The surface this nanobody covers on large ribosomal subunit protein uL23 is a patchwork of helices, strands and loops, where hydrophobic side chains lie among charged ones.

Target sequence: MPSFDPRDLADLVRRPIVTEKATILMEQNKYTFEVIPKASKPEIKAAIEDLFQVKVVKVNTNLPPRKKRRVGKFIGYKPQYKRAIVTVAPGDEDKIRQVLFPEV

Starting nanobody: EVQLVESGGGLVQAGGSLRLSCAASGSISSAFIVGWYRQAPGKQRVVVASIWSSDFKKYSNSVKGRFTISRDNAKNTVYLQMNSLKPEDTAVYYCWLFRGARDHYWGQGTQVTVSS

This is the structural model for those sequences.
């Protein structure tokens, strides 16, 4: 399965995350995204670089805790999406910000 | 190359509603972001609303609660429902399709004029 096919790359990244912590990270040229849980760091790097034509120097990922659900004698979970914090090379800030946050 | 054609603009009284349509010559389901920008006379083109491939929707603060973006992938069409229109919403509205930084397209625009 070609995980770097340009058409497949758009499916990896679901949306930006704009929390207070994520906004503070933007001052450090770090951008937080919701991605599919199966996305690897290299795939996320490739997706962001292709989508925004920026150089990504680091990717950190985190899968948030799931909520438990009890259904009879079984414990189930709702799927959670992965969070990725992408560090962009200095000088590429405007390329990514103009697409993500066109309002200033 | 994708061609985008906007329609549904016109003259409307303040407080009124309009529905803009943007028909794409190619599949919009392959686009990462599709959205609406507007440009008032003498001003820069600014974002109004966008819809992402994940169906995540984003609105400028000036239109939140009044405008709704949606899409119909089967018709390759994106919509902007504009309610409670104000004179400051007067602008040319442009459809924008983004597949990547090297693969994005603009429509020719449709005029919206809101009279008081």
């Amino acid at each position: 399965m070609p995980s770097f096919d340009p058409r497949d790359l758009a499916d990896l990244v679901r949306r930006p995350i704009v929390t207070e912590k994520a906004t503070i990270l933007m001052e450090q040229n770090k951008y937080t995204f919701e991605v599919i849980p199966k996305a690897s760091k290299p795939e996320i790097k490739a997706a962001i670089e292709d989508l925004f034509q920026v150089k990504v120097v680091k990717v950190n990922t985190n899968l948030p805790p799931r909520k438990k659900r009890r259904v009879g004698k079984f414990i189930g979970y709702k799927p959670q999406y992965k969070r990725a914090i992408v560090t962009v090379a200095p000088g590429d800030e405007d390329k990514i910000r103009q697409v993500l946050f066109p309002e200033v | 190359e994708v061609q985008l054609v906007e329609s549904g603009g016109g003259l409307v009284q303040a407080g009124g509603s309009l529905r803009l349509s943007c028909a794409a010559s190619g599949s919009i389901s392959s686009a990462f972001i599709v959205g609406w920008y507007r440009q008032a006379p003498g001003k820069q083109r600014v974002v109004v609303a966008s819809i992402w491939s994940s169906d995540f929707k984003k609105y400028s603060n000036s239109v939140k609660g009044r405008f709704t973006i949606s899409r119909d992938n089967a018709k390759n069409t994106v919509y902007l429902q504009m309610n409670s229109l104000k004179p400051e919403d007067t602008a040319v509205y442009y459809c924008w399709l983004f597949r990547g930084a090297r693969d994005h397209y603009w429509g020719q625009g449709t005029q919206v004029t809101v009279s008081s």

Every structure and binding effect here is a computer prediction, with nothing measured. Numbering runs sequentially along each chain rather than by an antibody scheme. Each variant is built on the incumbent, the best design so far, and compared with it.

What happens to binding in the I33F variant?

Result: It likely goes down. In CDR1, I33 only grazes the target's V99, while phenylalanine packs against it. However, the binder's F56 loses contact with target P16, so the larger ring may unsettle a neighbouring part of the interface.

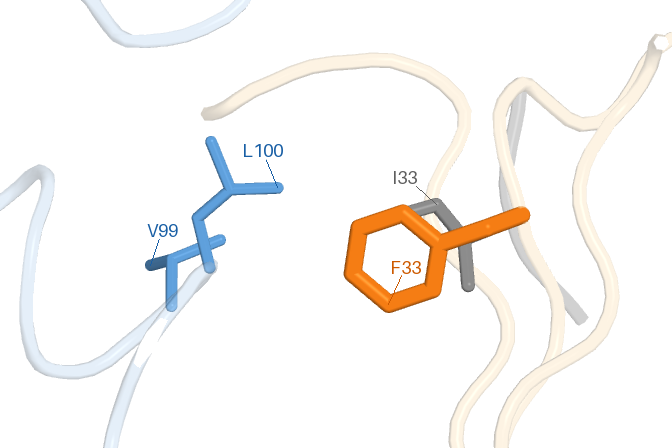
I33F near target V99 and L100, with the old side chain gray, the new one orange and target residues blue. The close-ups each come from a single predicted structure, whose polar contacts are dashed; the text follows the consensus of the predictions, so the two can differ.

Should the F56L variant bind worse than the incumbent?

Result: Yes, it is predicted to. F56, in CDR2, lies against the target's R15 and P16. Leucine keeps only R15, and the binder's W52 loses its own contact with that arginine. A flat ring may cover this pair better than a branched chain.

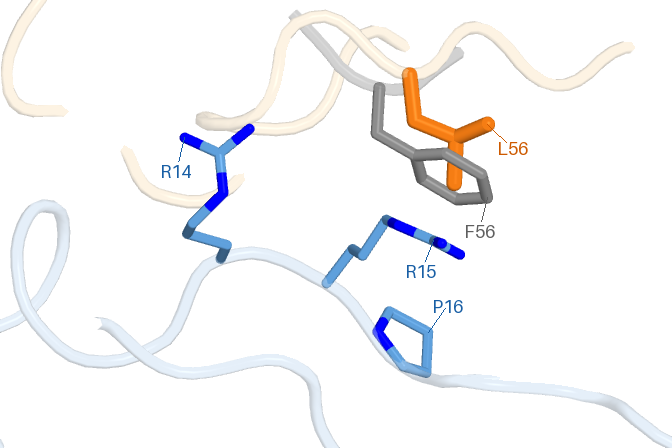
F56L near target R14, R15 and P16.

How does binding fare with F32Q and A101G together?

Result: Predicted binding is badly impaired. F32, in CDR1, rests on the target's hydrophobic V13 and L51. A101, in CDR3, forms a backbone hydrogen bond with L51 and touches target F52 and Q53. The variant cannot be placed reliably on the target. Lost hydrophobic packing and a floppier loop are both plausible causes, and neither is isolated.

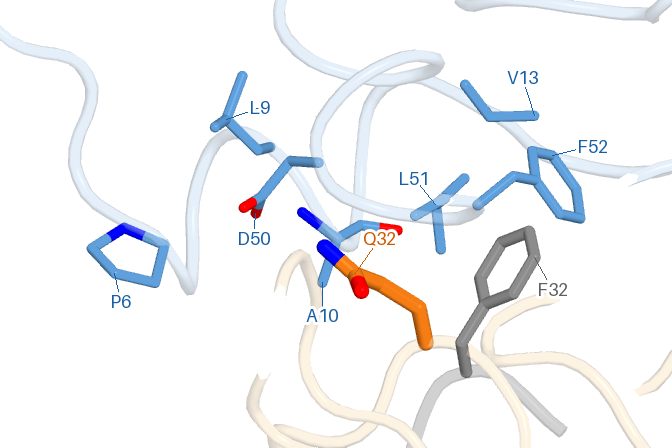
F32Q near target A10, V13, L51 and F52.

What does R102H do to binding?

Result: It likely weakens it. At this CDR3 position, arginine and histidine both touch the target's Q53 and hydrogen-bond to it, so the contacts do not explain the drop. Histidine is shorter and mostly uncharged, which may matter.

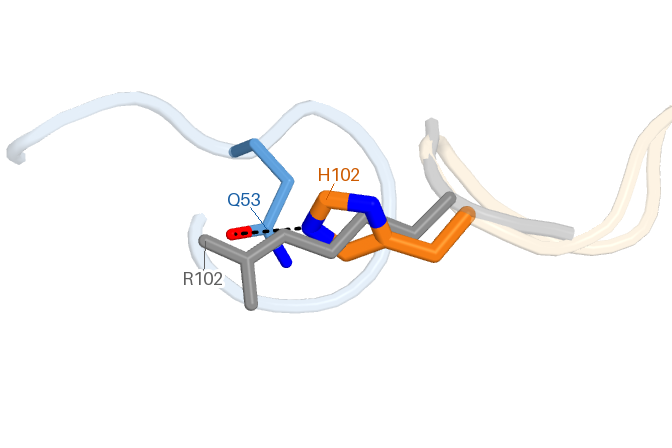
R102H beside target Q53.

Should we expect weaker binding from R102K?

Result: No, it should be about the same. Lysine keeps the packing and hydrogen bond with target Q53. Alongside the histidine result, this suggests a preference for a long, positively charged side chain.

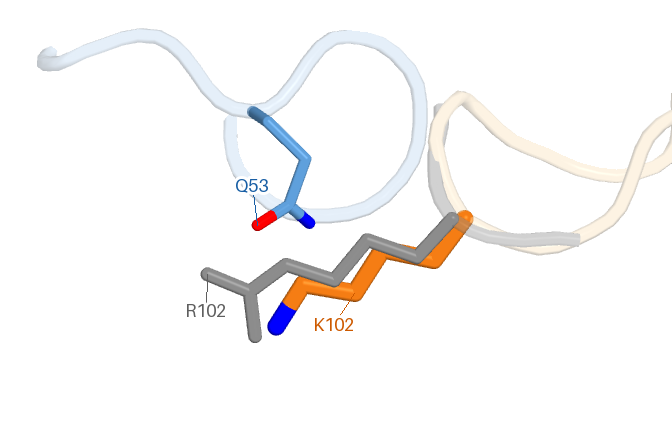
R102K beside target Q53.

How would we characterise binding with F98P?

Result: Severely impaired, by prediction. F98, in CDR3, sits against the target's V99, and with proline no dependable complex emerges. Proline removes the aromatic ring and restricts the backbone, so it may damage both the contact and the loop's shape.

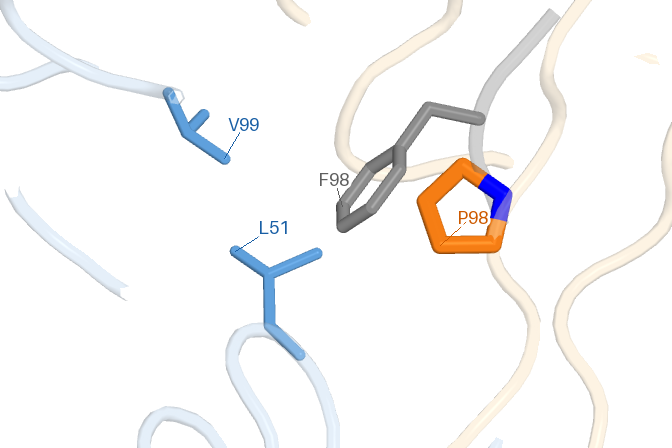
F98P near target L51 and V99.

What happens to binding with K58Q and G100T?

Result: It likely goes up. In CDR2, K58 hydrogen-bonds to the backbone of target L100, whereas glutamine bonds to the backbone of target F101 and also packs against that residue. In CDR3, G100 hardly reaches target L51, and threonine supplies a side chain to rest on it. Either change could help. Both are carried forward in the new incumbent.

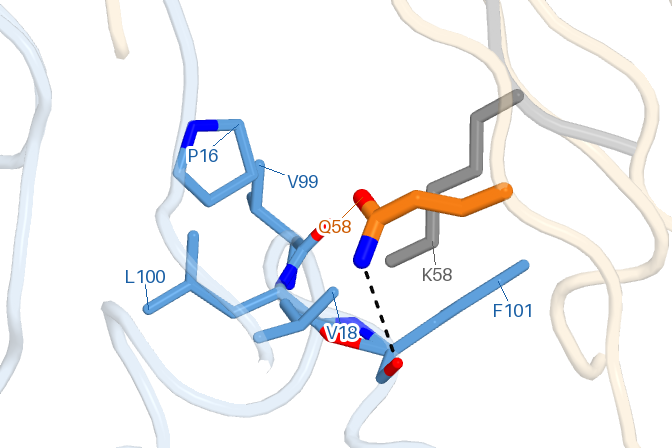
K58Q near target P16, L100 and F101.

Is F56S likely to bind worse than the incumbent?

Result: Yes, worse binding is predicted. Like leucine, serine keeps target R15 but loses P16. The binder's Q58 now reaches P16, apparently without making up for the missing ring.

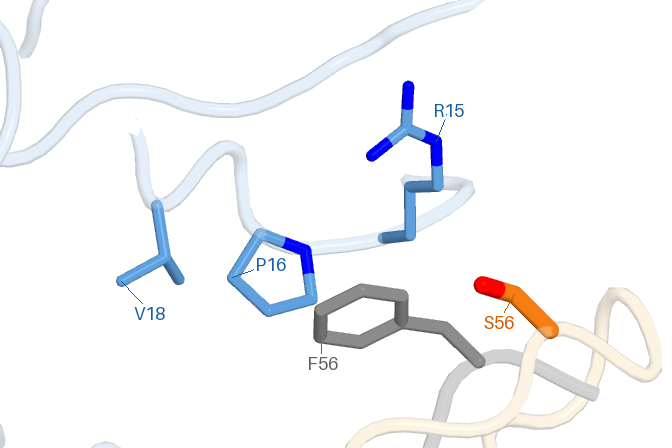
F56S near target R15, P16 and V18.

What is the binding outcome of S53D with A101L?

Result: Predicted binding is impaired. Neither serine nor aspartate at CDR2 position 53 makes a lasting target contact. Leucine at 101 keeps alanine's contacts and adds target K95. The contacts leave the loss unexplained, and either edit could be responsible.

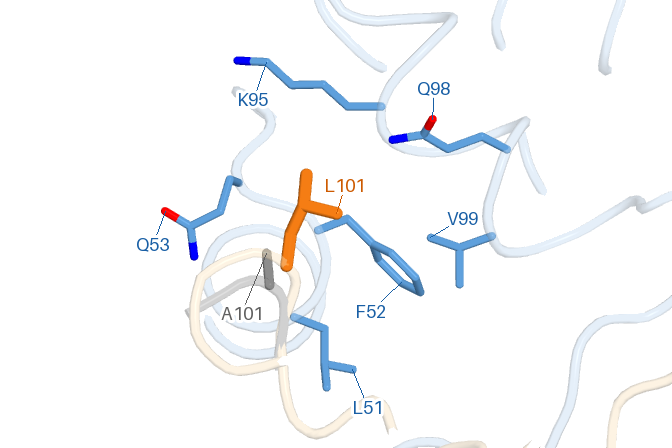
A101L near target L51, F52, Q53 and K95.

Where does binding go with Q58R and R102H?

Result: Probably down. Arginine at 58 still packs against target F101, but its hydrogen bond goes to the backbone of L100 instead. Histidine at 102 still touches target Q53. R102H was unfavorable alone, so the decline cannot be pinned on Q58R.

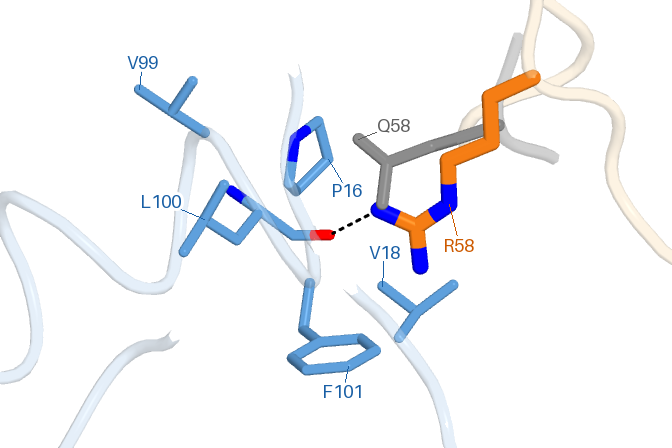
Q58R near target P16, L100 and F101.

Should S53R bind worse than the incumbent?

Result: No, it is predicted to bind better. Where serine had no consistent partner, arginine forms a salt bridge with D11 on a target helix. Its length and positive charge seem to bring an unused acidic residue into the interface. S53R joins K58Q and G100T in the incumbent.

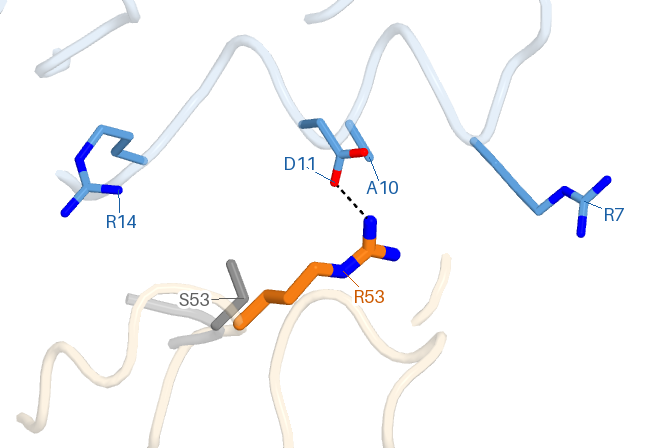
S53R near target R7, A10, D11 and R14.

How does binding fare with W52V?

Result: It is predicted to suffer heavily. This CDR2 tryptophan spans the target's R15, P16 and L100, while valine reaches only P16. The binder's S54 also loses its packing and backbone hydrogen bond with target R14. New hydrogen bonds from the binder's R53 to the backbone of target A10 and V13 do not compensate. The broad ring probably both fills space and positions the loop.

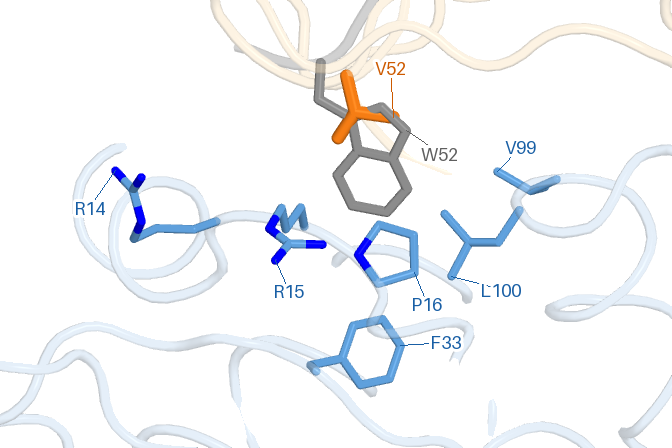
W52V near target R14, R15, P16 and L100.

What happens to binding in the F56Y variant?

Result: It likely stays put. Tyrosine covers target R15 and P16 as phenylalanine does, and the added hydroxyl brings no evident benefit. The incumbent keeps F56.

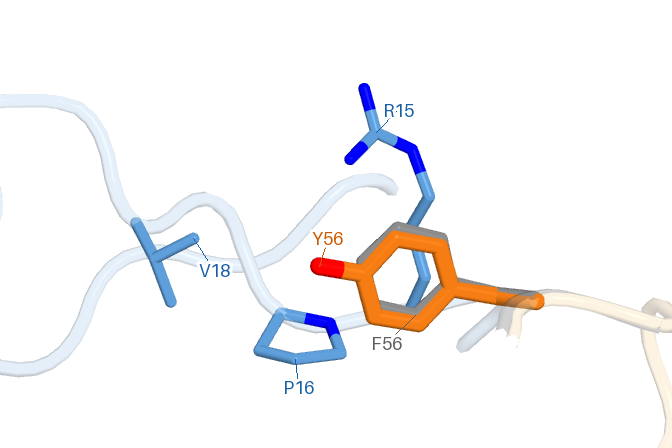
F56Y near target R15, P16 and V18.

Would we expect F56M to bind worse?

Result: Yes, much worse in the prediction. Methionine still touches target R15 and P16, but the binder's F32, Q58 and W96 lose their packing with target A10, F101 and V99, respectively. Reaching the same residues seems insufficient. All the substitutions at 56 fit a preference for a rigid aromatic ring.

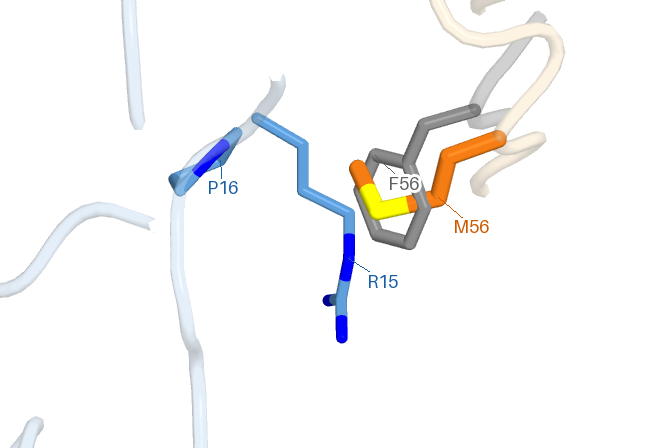
F56M beside target R15 and P16.

How would we characterise binding with R53P and Q58I?

Result: Strongly impaired, as modelled. Proline gives up the salt bridge with target D11 and leans on R14. Isoleucine touches target P16, but its side chain cannot make glutamine's hydrogen bonds, which in the incumbent reach the backbone of both L100 and F101. Two polar links disappear together, so this variant cannot apportion the cost.

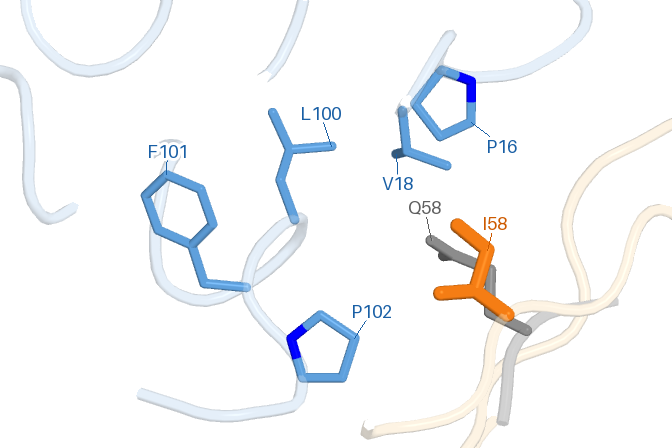
Q58I near target P16, L100 and F101.

What do F56Y and Q58K together do to binding?

Result: It likely stays about level. Tyrosine again covers target R15 and P16. Lysine keeps the hydrogen bond to target L100 but loses the F101 contacts. Since F56Y alone was neutral, glutamine looks dispensable here. That hints that G100T drove the earlier paired gain, though it was never tested alone.

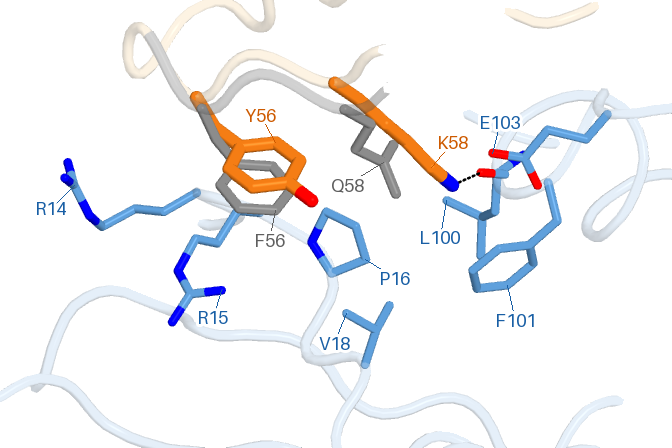
Q58K and F56Y near target R15, P16, L100 and F101.

Should R53P on its own bind worse than the incumbent?

Result: Yes, far worse binding is predicted. The salt bridge with target D11 vanishes, and proline only brushes target A10, V13 and R14. It may also distort CDR2. This edit could account for the large loss seen with R53P and Q58I together.

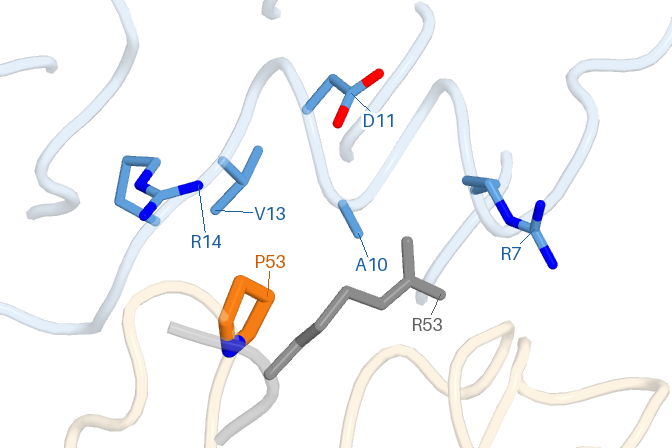
R53P near target A10, D11, V13 and R14.

The best design overall carries S53R, K58Q and G100T. It is predicted to bind far better than the starting nanobody, although confidence in its modelled interface is only moderate.

Final nanobody: EVQLVESGGGLVQAGGSLRLSCAASGSISSAFIVGWYRQAPGKQRVVVASIWRSDFKQYSNSVKGRFTISRDNAKNTVYLQMNSLKPEDTAVYYCWLFRTARDHYWGQGTQVTVSS

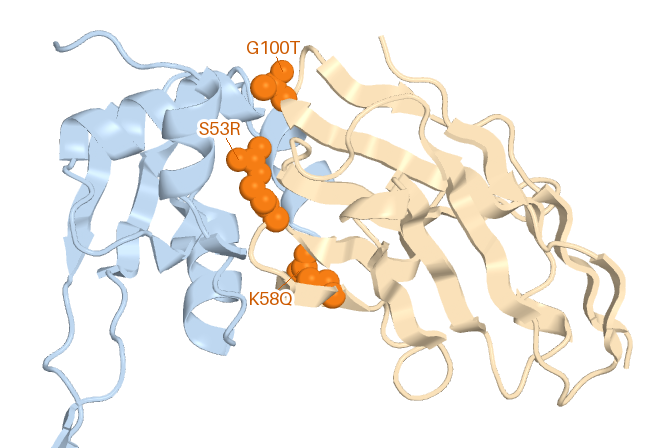
The final complex, with the target pale blue, the binder pale orange and side chains that differ from the start as orange spheres.

So what does uL23 want from a binder? The predictions favor aromatic rings over its R15 and P16: tryptophan at binder position 52, and phenylalanine or tyrosine at 56. They favor arginine at 53 to pair with target D11, and tolerate either glutamine or lysine at 58 to hydrogen-bond with the target backbone around L100.

Across the hydrophobic patch of target V13, L51, F52 and V99, the favored design keeps F32, F98, T100 and A101, though of these only position 98 was changed by itself. Next to target Q53, position 102 does best with arginine or lysine.

The predictions argue against valine at 52, non-aromatic residues at 56, proline at 53 or 98, phenylalanine at 33 and histidine at 102. They also disfavor the pairs F32Q with A101G and S53D with A101L. An extra contact alone is a poor guide, since several variants gain one and are still predicted to bind worse.